Biochemist: The target is a protein disulfide-isomerase from Rhodopirellula: MAAMTVFIGLVSSTASAEMPIIGKVVSSLSASKVARPSATELVSADTPMWHDDFDSGWAAARRSGRPMLIFITSEDCRFCDAMKQNTFCDASIRSRLANGFVPIILRPDTNPNILARIPVTTYPTTLLAVPRGKVIAHRVGYQPPDRLHELLGLAPSSPN

The starting design is a 90-residue minibinder: VKKLSKEEILELIESFDEEIDELYEEYEDNEEIGKFLFFFNLFMRTYSKYFSEEDWKEFKYYFRNFKNSKDSAESLFYFLMRLRESRKKQ

In silico complex, binder last:
């Protein structure tokens, strides 16, 4: 009972919910004007809705029943940038993420408390977790599209 | 203190995986516990391959007791953080 309170404080950031990071991310990436409709219109194509806040991505995964793809980054990380530009811009990766996963990006400026606790020492690191949060796979370092497809294939959405 | 055999380490890993799965089921609707289990699970996936036999003995002791009290759960957490710090020097 009381032990869970202590551990909860270690993993969760304070719940002051600055929410729809997705709208902000899409606007800054496209260089379009800010006055735009909901983020749902932007994801109706093959554009995944990236969560820049761990708690919002966690809640989205629980609501949708979709596994989480968690992309963990650091400051001044050339391989993180390369993975964003190459792997996460790949059309088949984008389509797969938009249709089957909750993608979450963890950066030091948006998730400092979680990153201070998380036991990752090499960046980037990419995690696959089920909706309840169990990590079922991870990859350390740069992952080209074919390697990321292999990781995504470990998700339990298909009984093979 | 006795060394753990390879078989005993494998049994501990299996018991840990089963206990984690049971906790996820037991606390399915509790976000805070779920997030704790996420970090605990990620820690073990990341660092358990670097555990020495002594580390596994200490882990076994703390893990057997972590649900018994707040002090026991805190002891497990501080043990894991101590291991993380020692591995950062490596």
């Amino acid at each position: 009972m009381a032990a869970m309170t202590v551990f909860i404080g270690l993993v969760s950031s304070t719940a002051s919910a600055e929410m729809p990071i997705i709208g902000k991310v899409v606007s800054s990436l496209s260089a379009s004007k800010v006055a735009r409709p909901s983020a749902t219109e932007l994801v109706s194509a093959d554009t995944p809705m990236w969560h820049d806040d761990f708690d919002s991505g966690w809640a989205a995964a629980r609501r949708s029943g979709r596994p989480m793809l968690i992309f963990i980054t650091s400051e001044d990380c050339r391989f993180c940038d390369a993975m964003k530009q190459n792997t996460f811009c790949d059309a088949s990766i984008r389509s797969r993420l938009a249709n089957g996963f909750v993608p979450i990006i963890l950066r030091p400026d948006t998730n400092p408390n979680i990153l201070a606790r998380i036991p990752v020492t090499t960046y980037p690191t990419t995690l696959l977790a089920v909706p309840r949060g169990k990590v079922i796979a991870h990859r350390v370092g740069y992952q080209p599209p074919d390697r990321l497809h292999e990781l995504l294939g470990l998700a339990p959405s298909s009984p093979n | 203190v006795k060394k753990l055999s390879k078989e005993e380490i494998l049994e501990l890993i299996e018991s840990f995986d089963e206990e984690i799965d049971e906790l996820y089921e037991e606390y399915e609707d509790n976000e805070e516990i779920g997030k704790f289990l996420f970090f605990f699970n990620l820690f073990m996936r990341t660092y358990s391959k670097y555990f020495s036999e002594e580390d596994w003995k200490e882990f076994k002791y703390y893990f057997r007791n972590f649900k018994n009290s707040k002090d026991s759960a805190e002891s497990l957490f501080y043990f894991l953080m101590r291991l993380r710090e020692s591995r950062k020097k490596q």

How does it sit?

Structural biologist: The structures and binding effects here all come from computation rather than measurement. Binder helix 2 lies across a hydrophobic patch, with F38 against target F54 and W58, and L42 against target I118 and P119. Around it, binder D21, E28 and K35 form salt bridges with target K134, R132 and D55, respectively.

Biochemist: Binder F38 also touches target I70, L127, G133 and V135, and binder N41 hydrogen-bonds to that valine's backbone. Is the predicted effect of F38→V with N41→L on affinity positive, negative or null?

Structural biologist: Strongly negative, and no reliable pose emerges. Valine probably underfills the pocket, while leucine's side chain cannot hydrogen-bond.

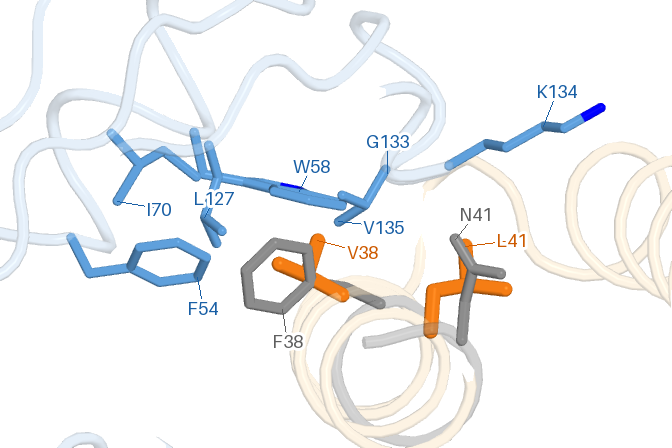
F38→V and N41→L near target F54, W58 and V135, with old side chains gray, new ones orange and target residues blue. Here and below, any dashes link polar atoms that lie close in one sampled model; a bond that most other predictions lack is treated as absent in the text.

Biochemist: Binder Y24 hydrogen-bonds to the backbone of target G133 and K134, and binder L42 reaches target L127. In what direction would Y24→R with L42→K move binding?

Structural biologist: Sharply downward, by prediction, with no dependable placement. Both add positive charge, probably unwelcome beside target R132 and K134 or in the hydrophobic patch.

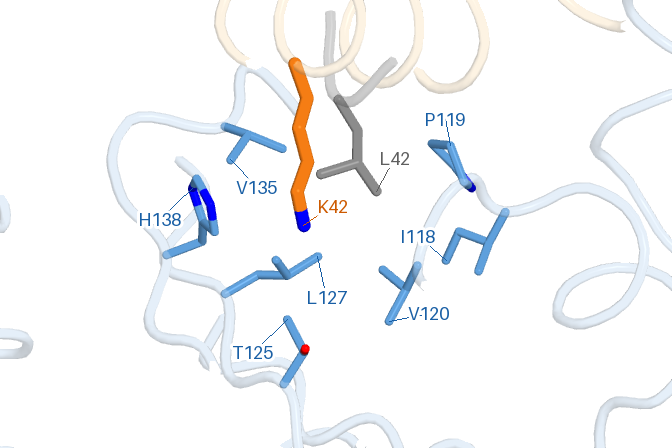
L42→K laid onto the earlier pose, near target I118, P119 and L127.

Biochemist: Would a mutant with L42→V in that patch, plus S69→Y away from the interface, outcompete the current lead?

Structural biologist: Plausibly not; they look evenly matched in the models, so the starting design stays. V42 keeps only target P119, and Y69 finds no partner. Binder R45 gains a hydrogen bond to the target's V135 backbone, perhaps compensating.

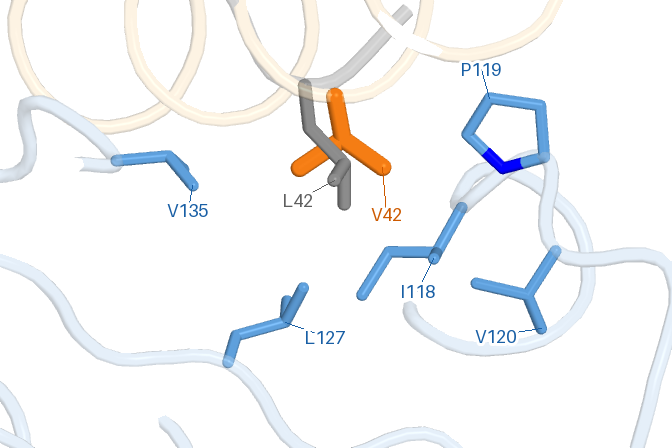
L42→V beside target I118, P119 and L127.

Biochemist: What is the effect of N41→Y, L42→N and F77→L, where the old residues meet target V135, the hydrophobic patch and target F7, respectively?

Structural biologist: Negative for predicted affinity, and the pose is uncertain. Losing the amide at 41 or burying one at 42 could be responsible.

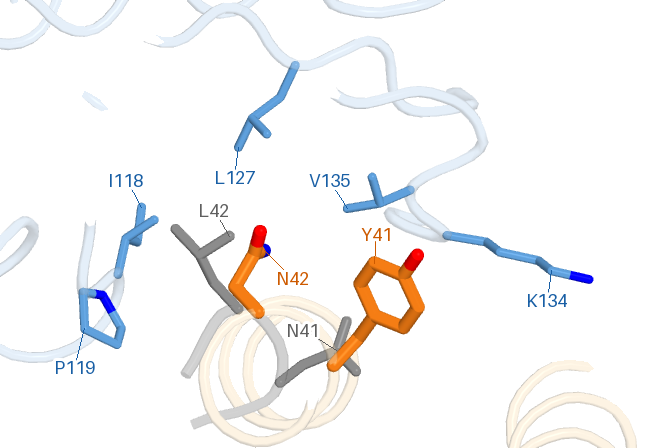
L42→N and N41→Y near target I118, P119 and V135.

Biochemist: Binder K35 and F38 both lean against target F54 and W58. Which way would K35→P with F38→H move binding?

Structural biologist: Far downward in the prediction, without a trustworthy pose. Proline probably disrupts helix 2 and cannot pair with target D55, while histidine makes the pocket's occupant more polar.

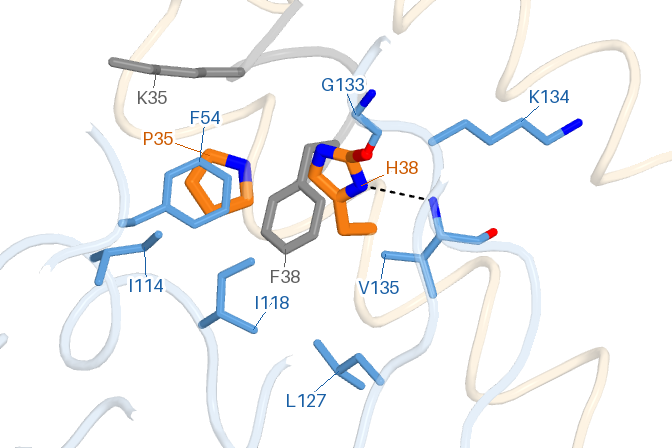
F38→H and K35→P near target F54, L127 and V135.

Biochemist: Binder F39 touches target I114 and I118, binder F43 touches target P119, and binder S48 has no lasting partner. Would F39→Q, F43→I and S48→A outcompete the current lead?

Structural biologist: Yes, that is the prediction, and this mutant becomes the current lead. The pose shifts: Q39 meets target R117, I43 keeps target P119, and binder E31 gains a salt bridge with target R62. Shedding two bulky rings may let the helix settle better, though no replacement is tested alone.

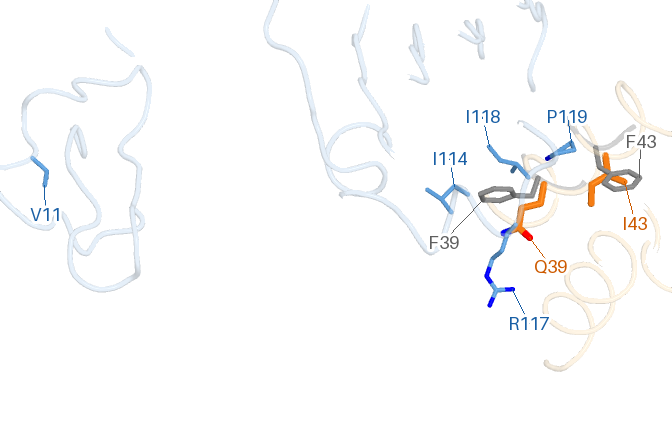
F39→Q and F43→I near target I114, R117 and P119.

Biochemist: Binder L42 now touches target I118, P119, L127 and V135, while binder K70 is free. What is the effect of L42→V with K70→F?

Structural biologist: Positive for modelled affinity, and both carry forward. V42 keeps target I118 and P119, F70 stays unengaged, and binder N41 and R45 gain contacts with target V135. Valine brought no gain in the earlier mutant, so the shifted pose or F70 may matter.

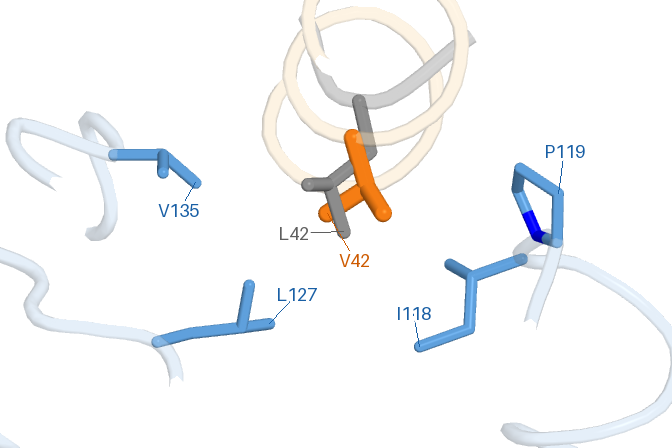
L42→V among target I118, P119, L127 and V135.

Biochemist: Binder I43 and Y47 rest on target P119, the tyrosine also reaching target T121. Where would I43→L with Y47→F take binding?

Structural biologist: Steeply downward, as computed. L43 moves to target I118, F47 disengages, and binder V42 and T46 also lose target P119. Even conservative replacements can apparently undo the fit around that proline.

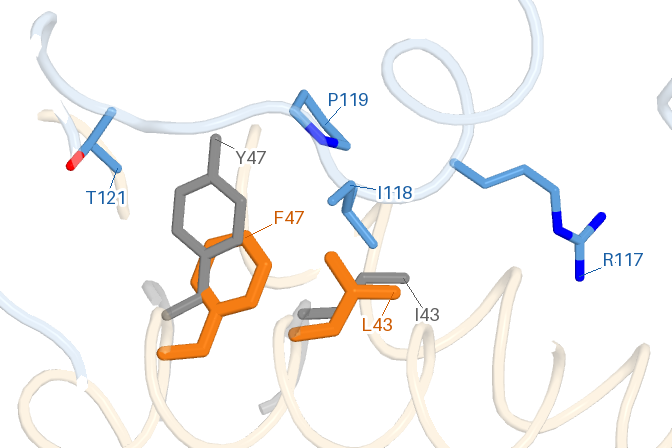
I43→L and Y47→F near target I118, P119 and T121.

Biochemist: Binder E28 pairs with target R132, and binder F38 fills the pocket. Would E28→Y with F38→L beat the current lead?

Structural biologist: No, it is expected to lose badly. Y28 touches target R132 without the salt bridge, and L38 no longer reaches target I70, I118 or L127. Leucine probably fills too little of the pocket, though the lost charge may contribute.

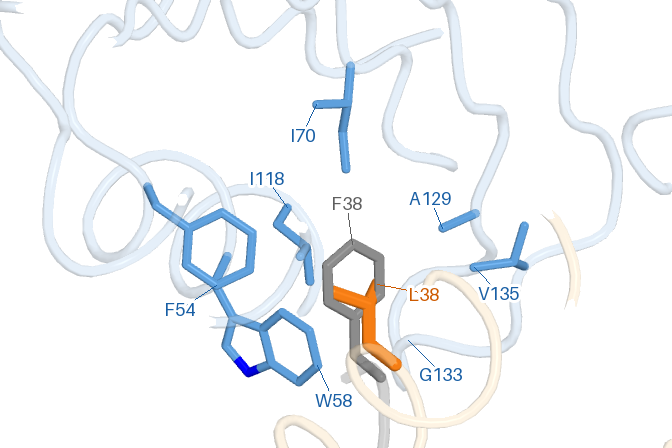
F38→L among target F54, W58, I70 and V135.

Biochemist: What is the effect of E28→K at that salt bridge, with N41→M at the hydrogen bond to target V135?

Structural biologist: Strongly negative, by prediction. K28 keeps its backbone bond to target R62 but leaves target R132, probably repelled. M41 touches target K134 and V135 without replacing the hydrogen bond.

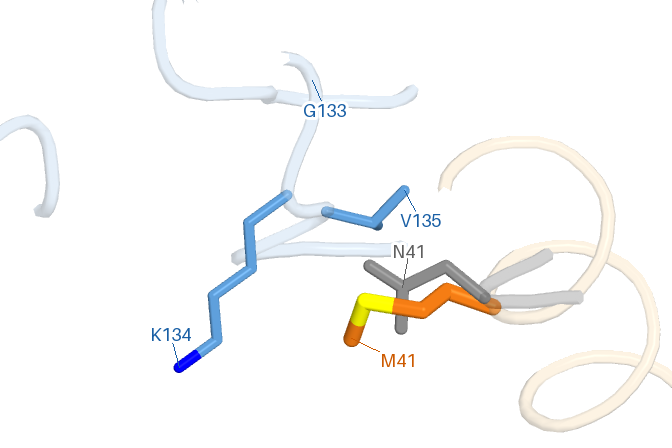
N41→M beside target G133, K134 and V135.

Biochemist: Binder I20 grazes target K134, binder E31 meets target W58 and R62, and binder L80 covers target R117 through P119. Which way would I20→M, E31→P and L80→H move binding?

Structural biologist: Downward in the models. M20 has no stable partner, P31 loses target W58, and H80 loses target I118. Binder R84 also gives up hydrogen bonds to the target backbone, suggesting looser edges.

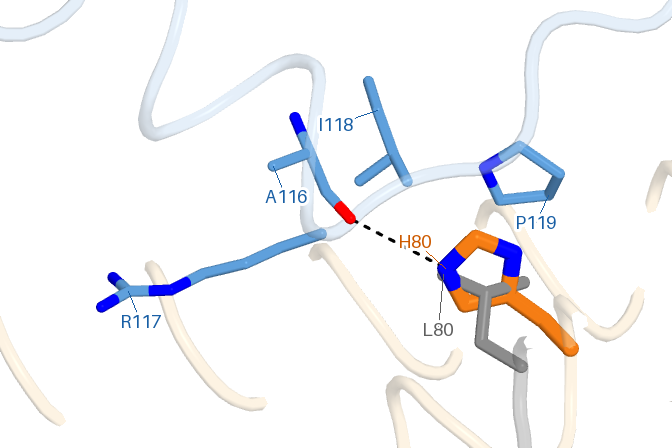
L80→H near target R117, I118 and P119.

Biochemist: Binder G34 just brushes target W58, beside binder E31. Would E31→D with G34→S outcompete the current lead?

Structural biologist: Yes, it is predicted to, and it takes over. D31 hydrogen-bonds to target W58 and forms a salt bridge with target R62, while S34 nestles against the tryptophan. Short polar side chains seem to suit this rim.

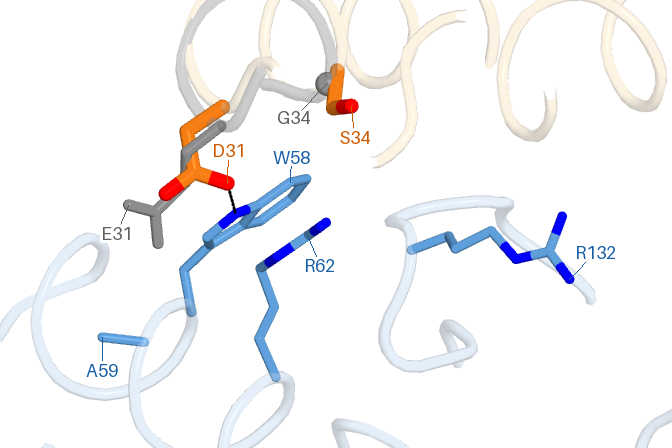
E31→D and G34→S beside target W58 and R62.

Biochemist: Binder D17 only skims target K134, and binder A73 now has no regular contact. What is the effect of D17→Y with A73→P?

Structural biologist: Strongly negative for computed affinity. Neither new residue engages, and binder Q39 and R84 lose hydrogen bonds to the target backbone. Proline may distort helix 5.

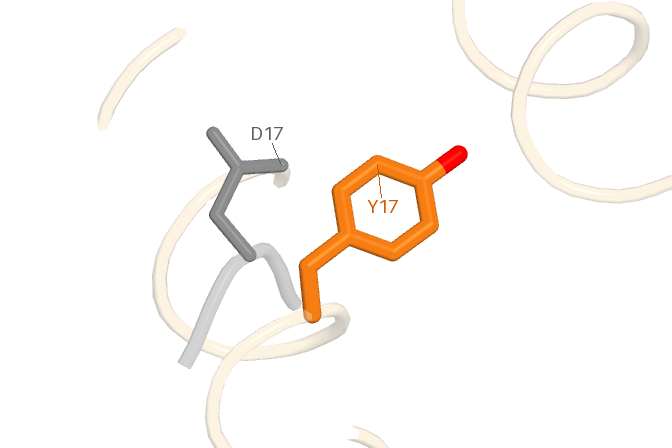
D17→Y, with the old binder laid onto the new pose and no target residue close enough to draw.

Biochemist: Binder S34 and F38 share target W58, and binder R45 lies along target V135, I136 and H138. Where would S34→F, F38→N and R45→W send binding?

Structural biologist: Far downward, by prediction, with no credible pose. Asparagine probably suits the greasy pocket poorly, and the large rings may crowd its borders.

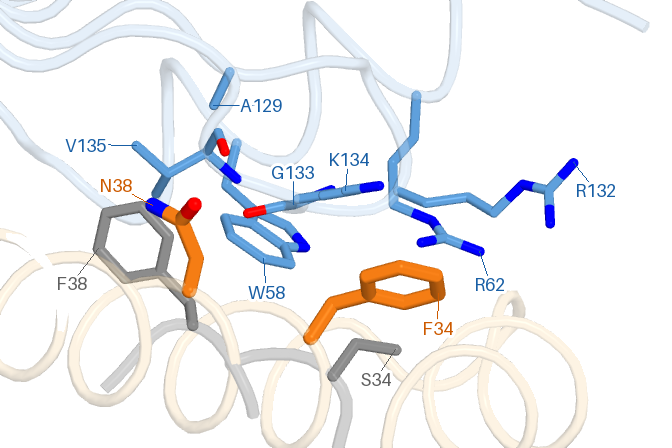
F38→N and S34→F laid onto the earlier pose, near target W58, R62 and V135.

Biochemist: Binder E19, N30 and K67 make no sustained target contact. Would E19→F, N30→A and K67→V outcompete the current lead?

Structural biologist: No, it is predicted to lose heavily. The new residues remain unengaged, yet binder F38, Q39 and V42 lose contacts along target R117 through P119. Direct contacts do not explain why.

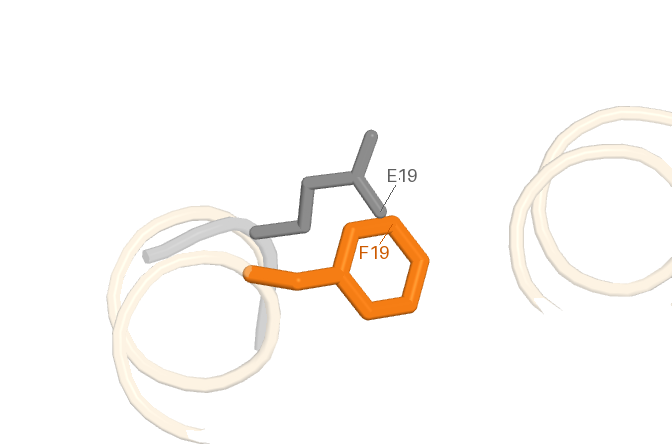
E19→F, with no target residue close enough to draw.

Biochemist: Binder N30, F36 and R64 are likewise off the current interface. What is the effect of N30→A, F36→L and R64→D?

Structural biologist: Strongly negative in the prediction. None gains a partner, while binder K35, Q39 and V42 lose contacts. Both mutants containing N30→A suffer, so the loop before helix 2 may matter, but that replacement is never isolated.

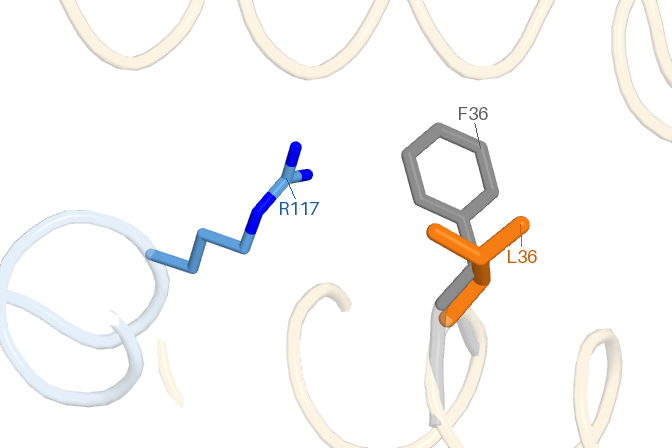
F36→L with target R117.

Biochemist: Which design comes out best overall?

Structural biologist: The one carrying E31→D, G34→S, F39→Q, L42→V, F43→I, S48→A and K70→F, predicted to bind far better than the start: VKKLSKEEILELIESFDEEIDELYEEYEDNDEISKFLFQFNVIMRTYAKYFSEEDWKEFKYYFRNFKNSFDSAESLFYFLMRLRESRKKQ

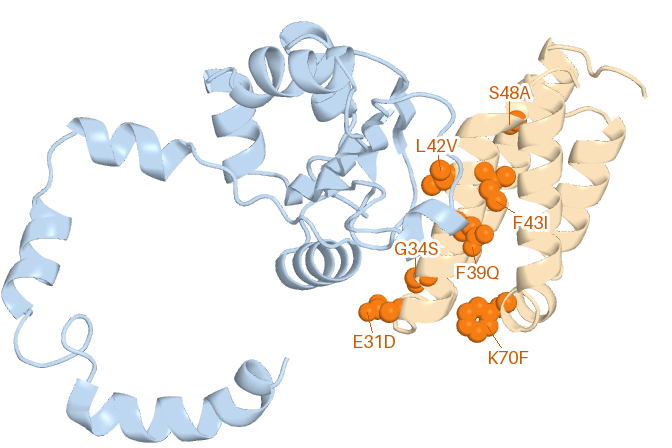
The final complex, target pale blue and binder pale orange, with side chains that differ from the start as orange spheres.

Biochemist: What does this target want from a binder?

Structural biologist: The predictions favor a helix with phenylalanine at 38, filling the pocket by target F54, W58 and I70. Binder V42, I43, T46 and Y47 fit around target P119, helped by binder L80. Polar side chains secure the borders: binder N41 and R45 bond to the target's V135 backbone, binder Q39 to target R117, and the binder's short D31 and S34 sit against target W58. Acids at binder 21, 28 and 31 answer target K134, R132 and R62, with the binder's Y24 ring alongside.

The predictions disfavor smaller or polar residues at 38, charged or polar ones at 42, positive charge facing target R132, and prolines in the helices. Positions away from the interface are not automatically safe to change either. Because the replacements come in groups, each single-position preference remains an inference.